Designing a nanobody against a Bacillaceae thioredoxin

A methionine just ahead of the cysteine pair marks this site on thiol reductase thioredoxin from Bacillaceae. The structures and binding effects described here are a prediction model's plausible guesses, and none has been measured.

Target: MNEWTREKLLEEIEGEETLSVVYFYTPMCGTCGLASKMLNITKELFPNLVFGQIDVNYARELALKWEIESVPCVIVFYKGKLLEKKYALQSVEHLYHWFNELQSKIN

Starting nanobody: EVQLVESGGGLVQAGGSLRLSCAASGFTVSEAIFYWYRQAPGKEREWVAAIFIDGSTDYADSVKGRFTISRDNSKNTVYLQMNSLKPEDTAVYYCNVWIRIPSGAAKYYWGQGTQVTVSS

The two are predicted to dock like this:
């Protein structure tokens, strides 16, 4: 997944064509490496979705705005609005079903 | 139990100084990332300063050169030294921390805040 600046993140979530999937992490997080790996695998199954990641320490006020209380955290945006937020990234299979469900909601 | 308790707020004249304290319990301050935020009346809460695990620091442009974040590992406490205070610095100041929890995730916590009032 592409590492985003705060400015890039704000630009990408305003897209109107598809879902934007944003992964929030911090270097101190012990499980964030596994979460990143699962998301990178799942991303290959959704070439029409936009995926990016950001270190939450460079998104401080955004973390407050979106009430991010823990990392790893995945937020899915549609047309600039927070659609869903999850902290528990159980498996690639779980993520696959989740993104399919969300994709069906916007079609 | 993780707790953050801010203290050191009060009323001060413009140009004066205050030092805020954030006393931490339930974790070791050297293992966490600390922030100071503030919220002025009628405004959204804004970030002020950060101190990272490696001791590096970062500041909002509005406070650079006037405020200094530091930590004292022996007292398990983080400080915000505020110099050259302006009426615009009037706000409730909050400390906030990111800590690694046993599951391996990182989670953040807030203190209850301390009032700083800068009179002209």
């Amino acid at each position: 997944m592409n590492e985003w600046t705060r400015e890039k993140l704000l630009e990408e979530i305003e897209g109107e064509e598809t879902l934007s999937v944003v992964y929030f992490y911090t270097p101190m997080c012990g499980t964030c490496g596994l979460a990143s790996k699962m998301l990178n695998i799942t991303k290959e199954l959704f070439p029409n979705l936009v995926f990016g990641q950001i270190d939450v320490n460079y998104a401080r006020e955004l973390a407050l705005k979106w009430e991010i209380e823990s990392v790893p955290c995945v937020i899915v945006f549609y047309k600039g609005k927070l659609l869903e937020k999850k902290y528990a990234l159980q498996s690639v299979e779980h993520l696959y079903h989740w993104f399919n469900e969300l994709q069906s909601k916007i079609n | 139990e993780v707790q953050l308790v801010e203290s050191g707020g009060g009323l001060v004249q413009a140009g004066g100084s205050l030092r805020l304290s954030c006393a931490a319990s339930g974790f070791t301050v050297s293992e966490a990332i600390f922030y100071w935020y503030r919220q002025a009346p009628g405004k959204e809460r804004e970030w002020v300063a950060a101190i990272f695990i490696d001791g590096s620091t970062d500041y909002a442009d509005s406070v650079k050169g006037r405020f200094t974040i530091s930590r004292d590992n022996s007292k398990n406490t983080v400080y915000l030294q505020m110099n050259s205070l302006k009426p615009e610095d009037t706000a409730v100041y909050y400390c906030n921390v990111w800590i690694r929890i046993p599951s391996g995730a990182a989670k953040y916590y807030w203190g209850q805040g301390t009032q700083v009032t800068v009179s002209s």

Numbering is sequential along each chain. The nanobody's CDR3 loop lies against target loops around Met28 and Glu69, while CDR1, CDR2 and the framework meet target Asn57 and the helix bearing Arg60 and Leu64. Each mutant is made from, and compared with, the best design so far, called the parent.

What happens with isoleucine in place of Arg100 and valine in place of Gly104, both in CDR3?

Result: The pair is predicted to be harmful. In the parent, Arg100 rests against target Met28, and Gly104 hydrogen-bonds, backbone to backbone, with target Gly30 and Thr31. The mutant cannot be placed reliably, so its contacts are unknown.

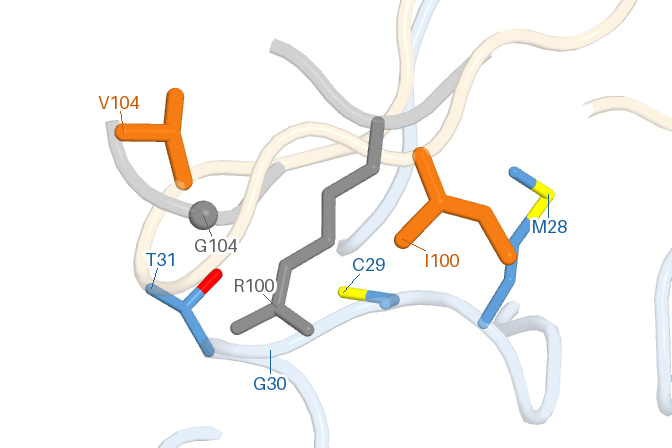
Isoleucine 100 and valine 104 are laid onto the parent's pose near target Met28 to Thr31, with old side chains gray, new ones orange and target residues blue. Throughout, dashed lines are the polar contacts of just the one model drawn; some don't hold up in repeat predictions, and the text doesn't count them.

What about alanine in place of Asp58 in CDR2, with leucine in place of Gly104?

Result: The calculation disfavors this mutant and finds no dependable pose. Alanine cannot keep Asp58's salt bridge to target Arg60, and leucine may suit the loop less well than flexible glycine.

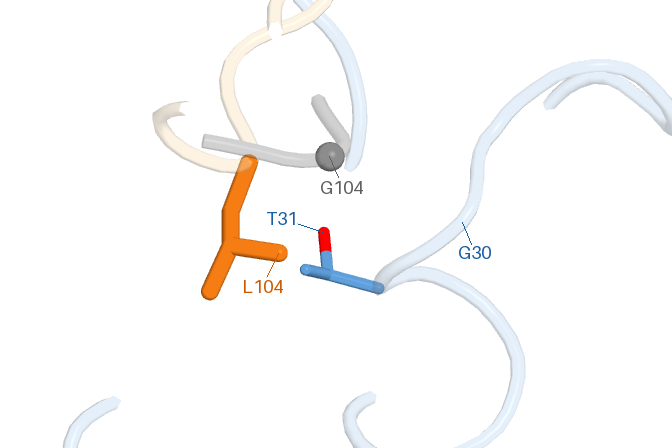
Leucine 104 is laid onto the parent's pose beside target Gly30 and Thr31.

How does the nanobody fare with aspartate in place of Phe52, serine in place of Ala106 and phenylalanine in place of Tyr108?

Result: Harm is predicted. Originally, Phe52 in CDR2 touches target Asn57, while Ala106 and Tyr108 in CDR3 pair their backbones with target Val71 and Glu69. The new pose is too uncertain to show which change matters.

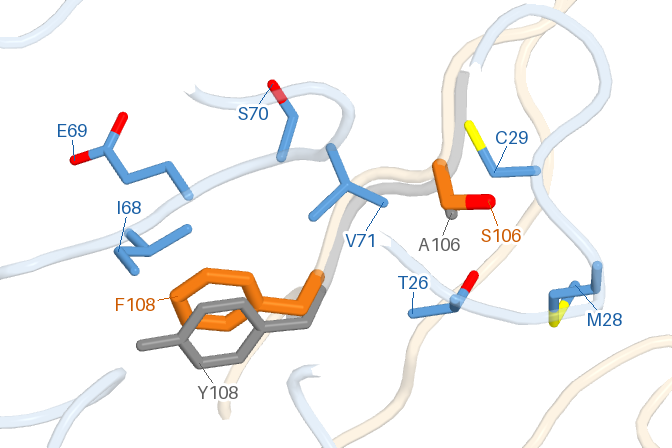
Serine 106 and phenylalanine 108 appear with target Cys29 and Ile68 to Val71.

What follows from tyrosine in place of Arg100 and histidine in place of Tyr108?

Result: These changes are disfavored, with no reliable placement. Histidine cannot reproduce Tyr108's reach to the backbone of target Ile68, but disturbed packing between position 100 and target Met28 could equally be responsible.

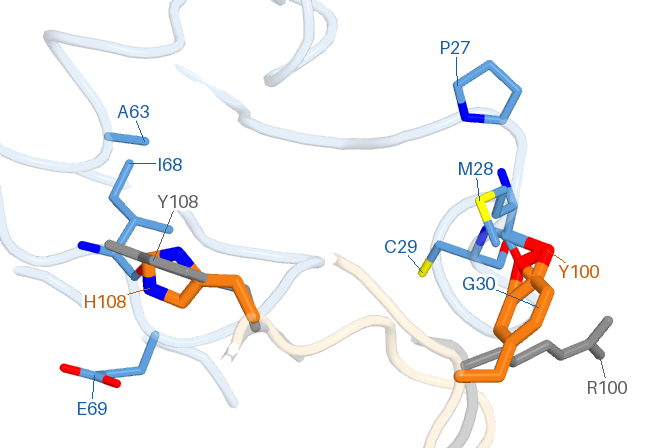
Tyrosine 100 and histidine 108 appear with target Met28, Ile68 and Glu69.

How does CDR2 respond to valine in place of Ala50 and leucine in place of Phe52?

Result: The combination is predicted to be harmful. Ala50 only grazes target Arg60, and Phe52 lies against target Asn57. Branched side chains may fit poorly here, though no trustworthy pose supports that explanation.

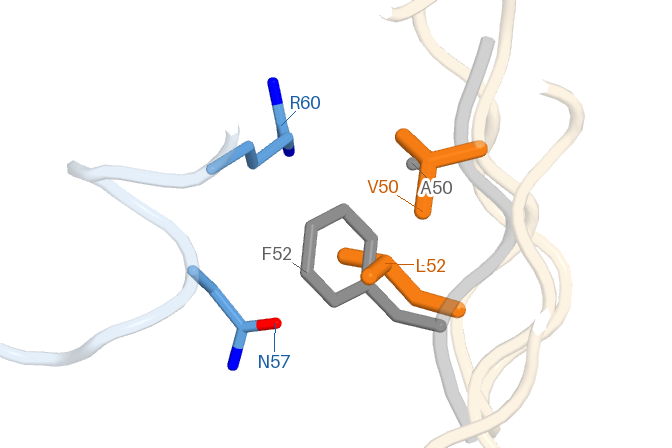
Valine 50 and leucine 52 are shown with target Asn57 and Arg60.

What about tryptophan in place of Phe52 and phenylalanine in place of Tyr108?

Result: The pair is predicted to be harmless, without clear gain, so the parent stays. Trp52 keeps target Asn57 and reaches target Tyr58. Phe108 lacks the hydroxyl and loses target Ile68, but retains its packing and backbone pairing with target Glu69.

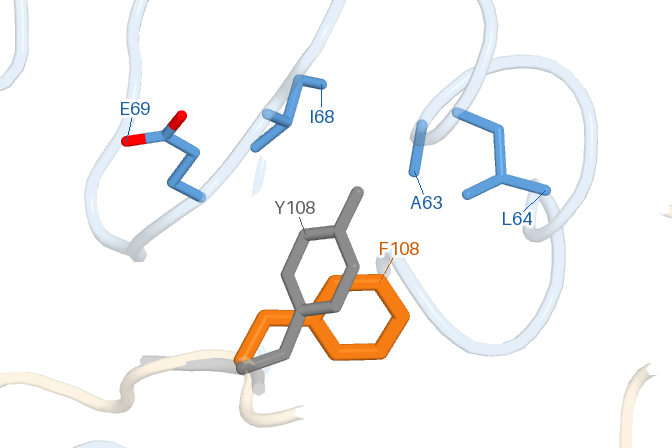
Phenylalanine 108 is shown with target Ala63, Leu64, Ile68 and Glu69.

What comes of leucine in place of Ile53, alanine in place of Ile99 and phenylalanine in place of Tyr108?

Result: The calculation favors this mutant, which becomes the parent. Leu53 in CDR2 eases away from target Met28, and Ala99 in CDR3 loses a faint contact with it. Phe108 again keeps target Glu69, while binder Trp98 gains target Thr26. These mostly lighter contacts do not readily explain the gain.

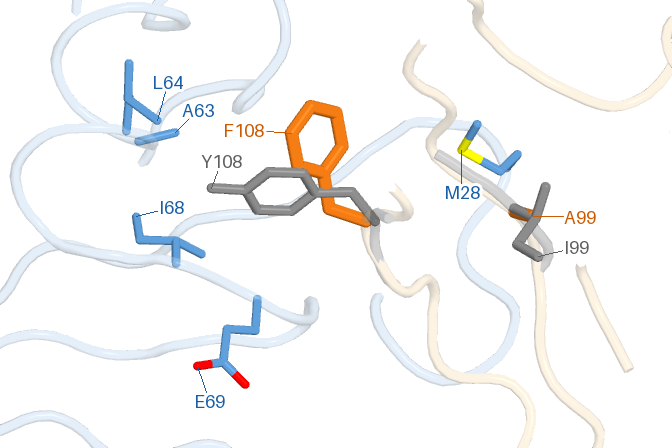
Alanine 99 and phenylalanine 108 appear with target Met28, Ile68 and Glu69.

What happens with leucine in place of Asp58, histidine in place of Gly104 and methionine in place of Phe108?

Result: The set is predicted to be very harmful, leaving no credible pose. Leucine removes the charge that pairs with target Arg60. The other changes may unsettle backbone bonds to target Gly30, Thr31 and Glu69.

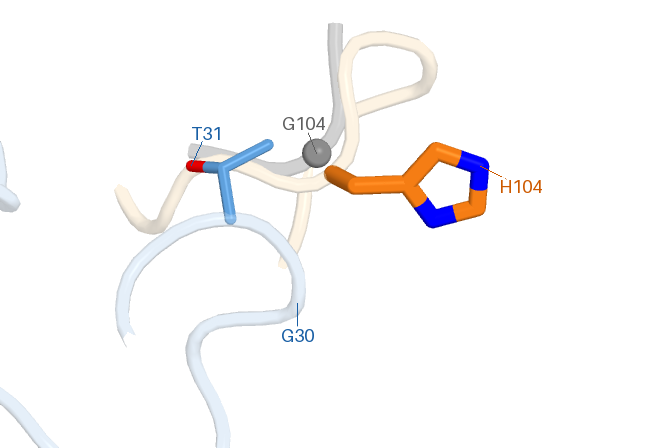
Histidine 104 is shown with target Gly30 and Thr31.

What about serine in place of Tyr35 in CDR1, with tyrosine in place of Ala50?

Result: The calculation strongly disfavors the pair. Tyr35 hydrogen-bonds to target Asn57 and leans on target Arg60, and serine is probably too short for both jobs. A ring at position 50 apparently fails to compensate, although the mutant's placement is unresolved.

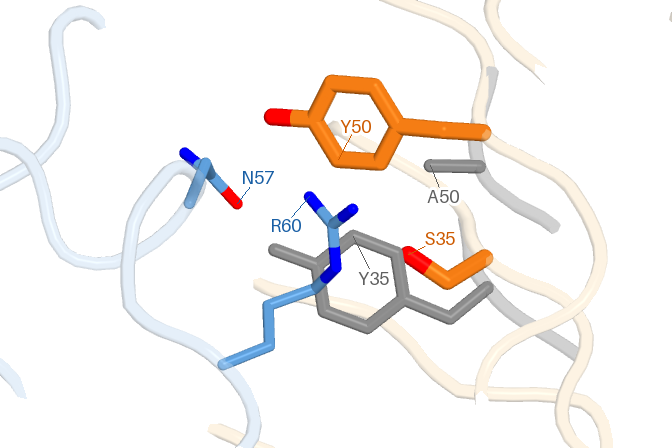
Serine 35 and tyrosine 50 appear with target Asn57 and Arg60.

How does CDR3 respond to leucine in place of Trp98 and glutamine in place of Arg100?

Result: The pair is predicted to be very helpful, and both changes carry forward. Trp98 spans target Thr26, Met28, Val56 and Glu69 to Val71, whereas Leu98 keeps only Thr26. Position 100 shifts a hydrogen bond from the target backbone at Met28 to Gly30. Binder Ala106 loses its bond to target Ser70, but binder Lys107 now meets that serine and binder Phe108 reaches target Val56. A smaller residue at 98 may let the loop settle better, though neither change is tested alone.

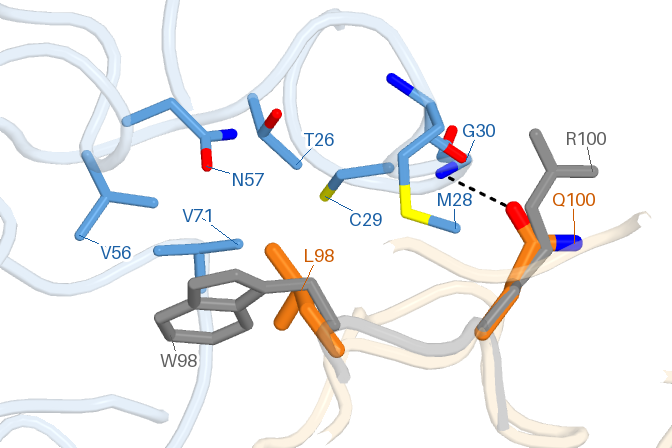
Leucine 98 and glutamine 100 appear with target Thr26, Met28, Gly30 and Val56.

What follows from methionine in place of Phe34 and aspartate in place of Phe52?

Result: This mutant is favored and becomes the parent. Position 34 in CDR1 has no lasting target contact either way, and Asp52 merely brushes target Asn57. Binder Ile33, Trp47 and Ala106 gain packing against target Asn57, Glu61 and Met28, respectively, suggesting an indirect benefit.

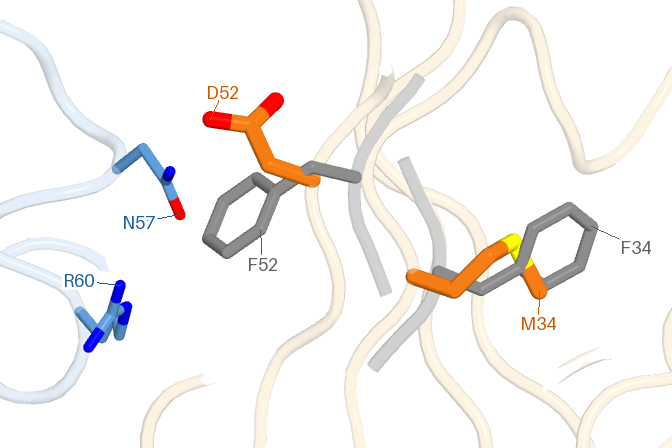
Methionine 34 and aspartate 52 are shown with target Asn57 and Arg60.

What comes of lysine in place of Leu53, leucine in place of Gly104 and methionine in place of Phe108?

Result: Considerable harm is predicted, and the pose is uncertain. In this parent, Leu53 lies against target Met28 and Phe108 against target Val56 and Glu69. A charge beside methionine, the missing ring or the lost glycine could each contribute.

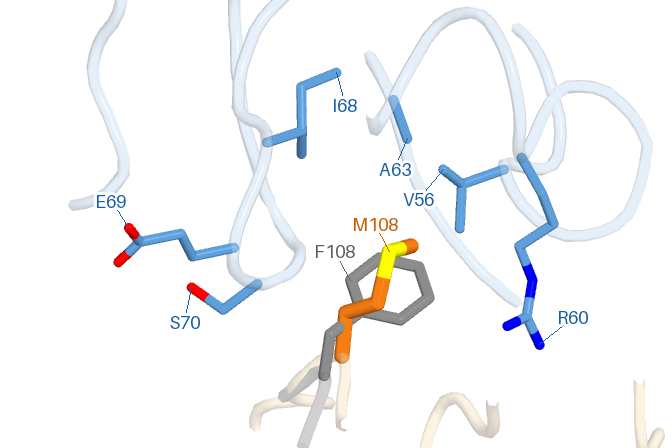
Methionine 108 appears with target Val56, Ile68 and Glu69.

What about isoleucine in place of Gly104 and tryptophan in place of Phe108?

Result: The pair is strongly disfavored. Trp108 preserves phenylalanine's contacts, but Ile104 loses the bond to target Gly30 while holding Thr31. Binder Tyr35, Trp47 and Ala106 also lose packing, although binder Ile33 gains target Met28. Added bulk may shift the whole interface.

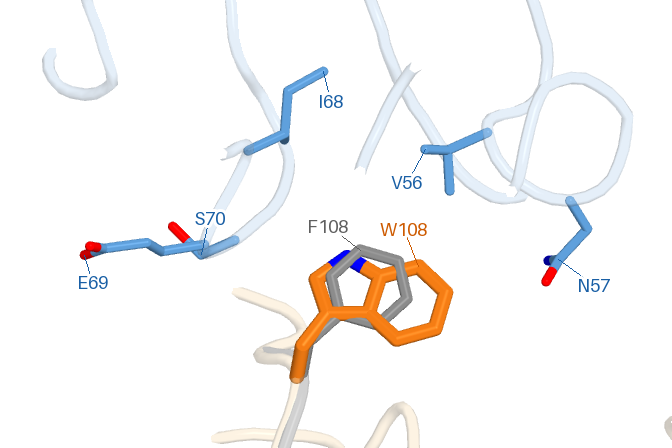
Tryptophan 108 is shown with target Val56, Glu69 and Ser70.

What happens with proline in place of Ile33, methionine in place of Tyr35 and tyrosine in place of Gly104?

Result: Together they are predicted to be very harmful. Tyr104 keeps the backbone bonds and rests on target Gly30. Pro33 adds contact with target Met28, which binder Leu98 and Ala106 lose. Met35 still touches target Arg60 but drops the hydrogen bond to target Asn57, a plausible part of the cost.

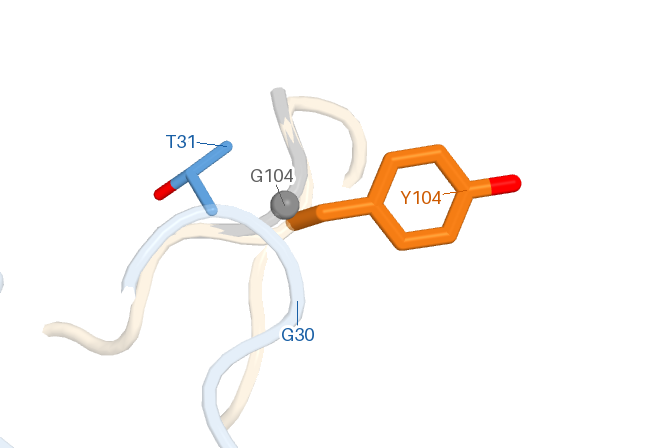
Tyrosine 104 appears with target Gly30 and Thr31.

How does CDR3 fare with phenylalanine in place of Gln100 and histidine in place of Ala105?

Result: The calculation heavily disfavors this mutant. Both old residues touch the target lightly. Phe100 now presses against target Thr26, Met28 and Cys29, while His105 hydrogen-bonds to target Thr31 and meets target Pro72. Yet binder Leu98 and Ala106 lose target Met28, and binder Tyr35 loses packing with target Asn57, so the new contacts may displace more useful ones.

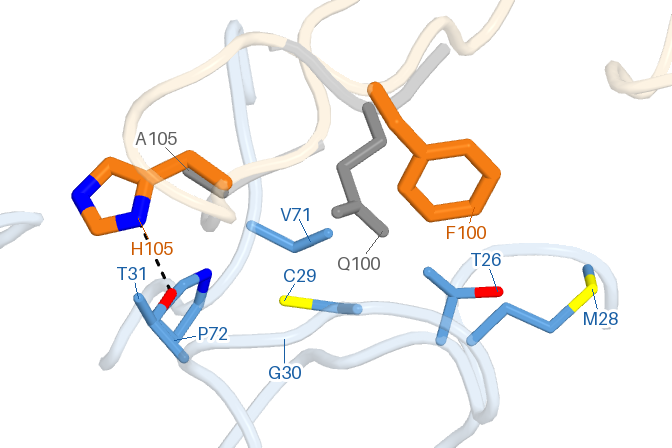
Phenylalanine 100 and histidine 105 appear with target Thr26, Met28, Thr31 and Pro72.

What follows from tryptophan in place of Glu31 in CDR1 and lysine in place of Phe108?

Result: The pair is predicted to be very harmful, with no dependable pose. Binder Glu31 makes no steady target contact, so suspicion falls on losing the ring beside target Val56, though the changes are not separated.

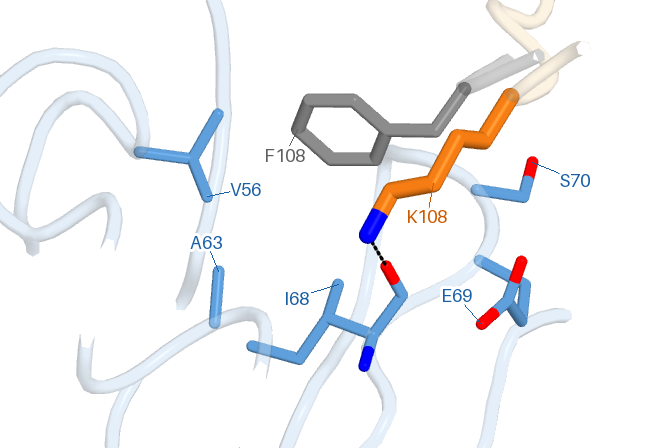
Lysine 108 is shown with target Val56, Ile68 and Glu69.

The best design overall carries Met34, Asp52, Leu53, Leu98, Ala99, Gln100 and Phe108. The calculation strongly favors it over the start and models its interface confidently.

Final nanobody: EVQLVESGGGLVQAGGSLRLSCAASGFTVSEAIMYWYRQAPGKEREWVAAIDLDGSTDYADSVKGRFTISRDNSKNTVYLQMNSLKPEDTAVYYCNVLAQIPSGAAKFYWGQGTQVTVSS

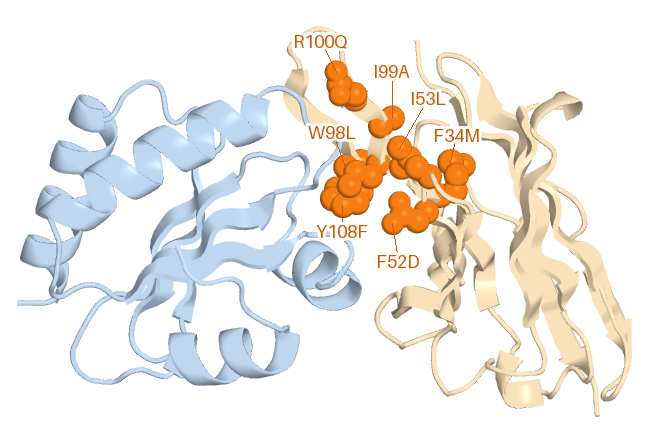
The whole final complex shows the target in pale blue and the binder in pale orange, with changed side chains as orange spheres.

The predictions favor a binder whose CDR3 backbone pairs with the target's loops: Gly104 with target Gly30 and Thr31, Ala106 with target Val71, and Phe108 with target Glu69. They favor small residues at binder positions 104 to 106, a phenyl ring at 108, and leucine at 98 together with glutamine at 100 near target Met28. Around target Asn57 and Arg60, the favored designs keep the binder's hydrogen-bonding Tyr35, aromatic Trp47 and acidic Asp58, while framework Tyr37, Arg45 and Trp110 cover target Leu64.

The predictions argue against replacing Gly104, removing Tyr35 or Asp58, enlarging Ala50, or putting bulky hydrophobic residues at 100. Because every mutant combines changes, these preferences are firmer for the combinations than for any single position.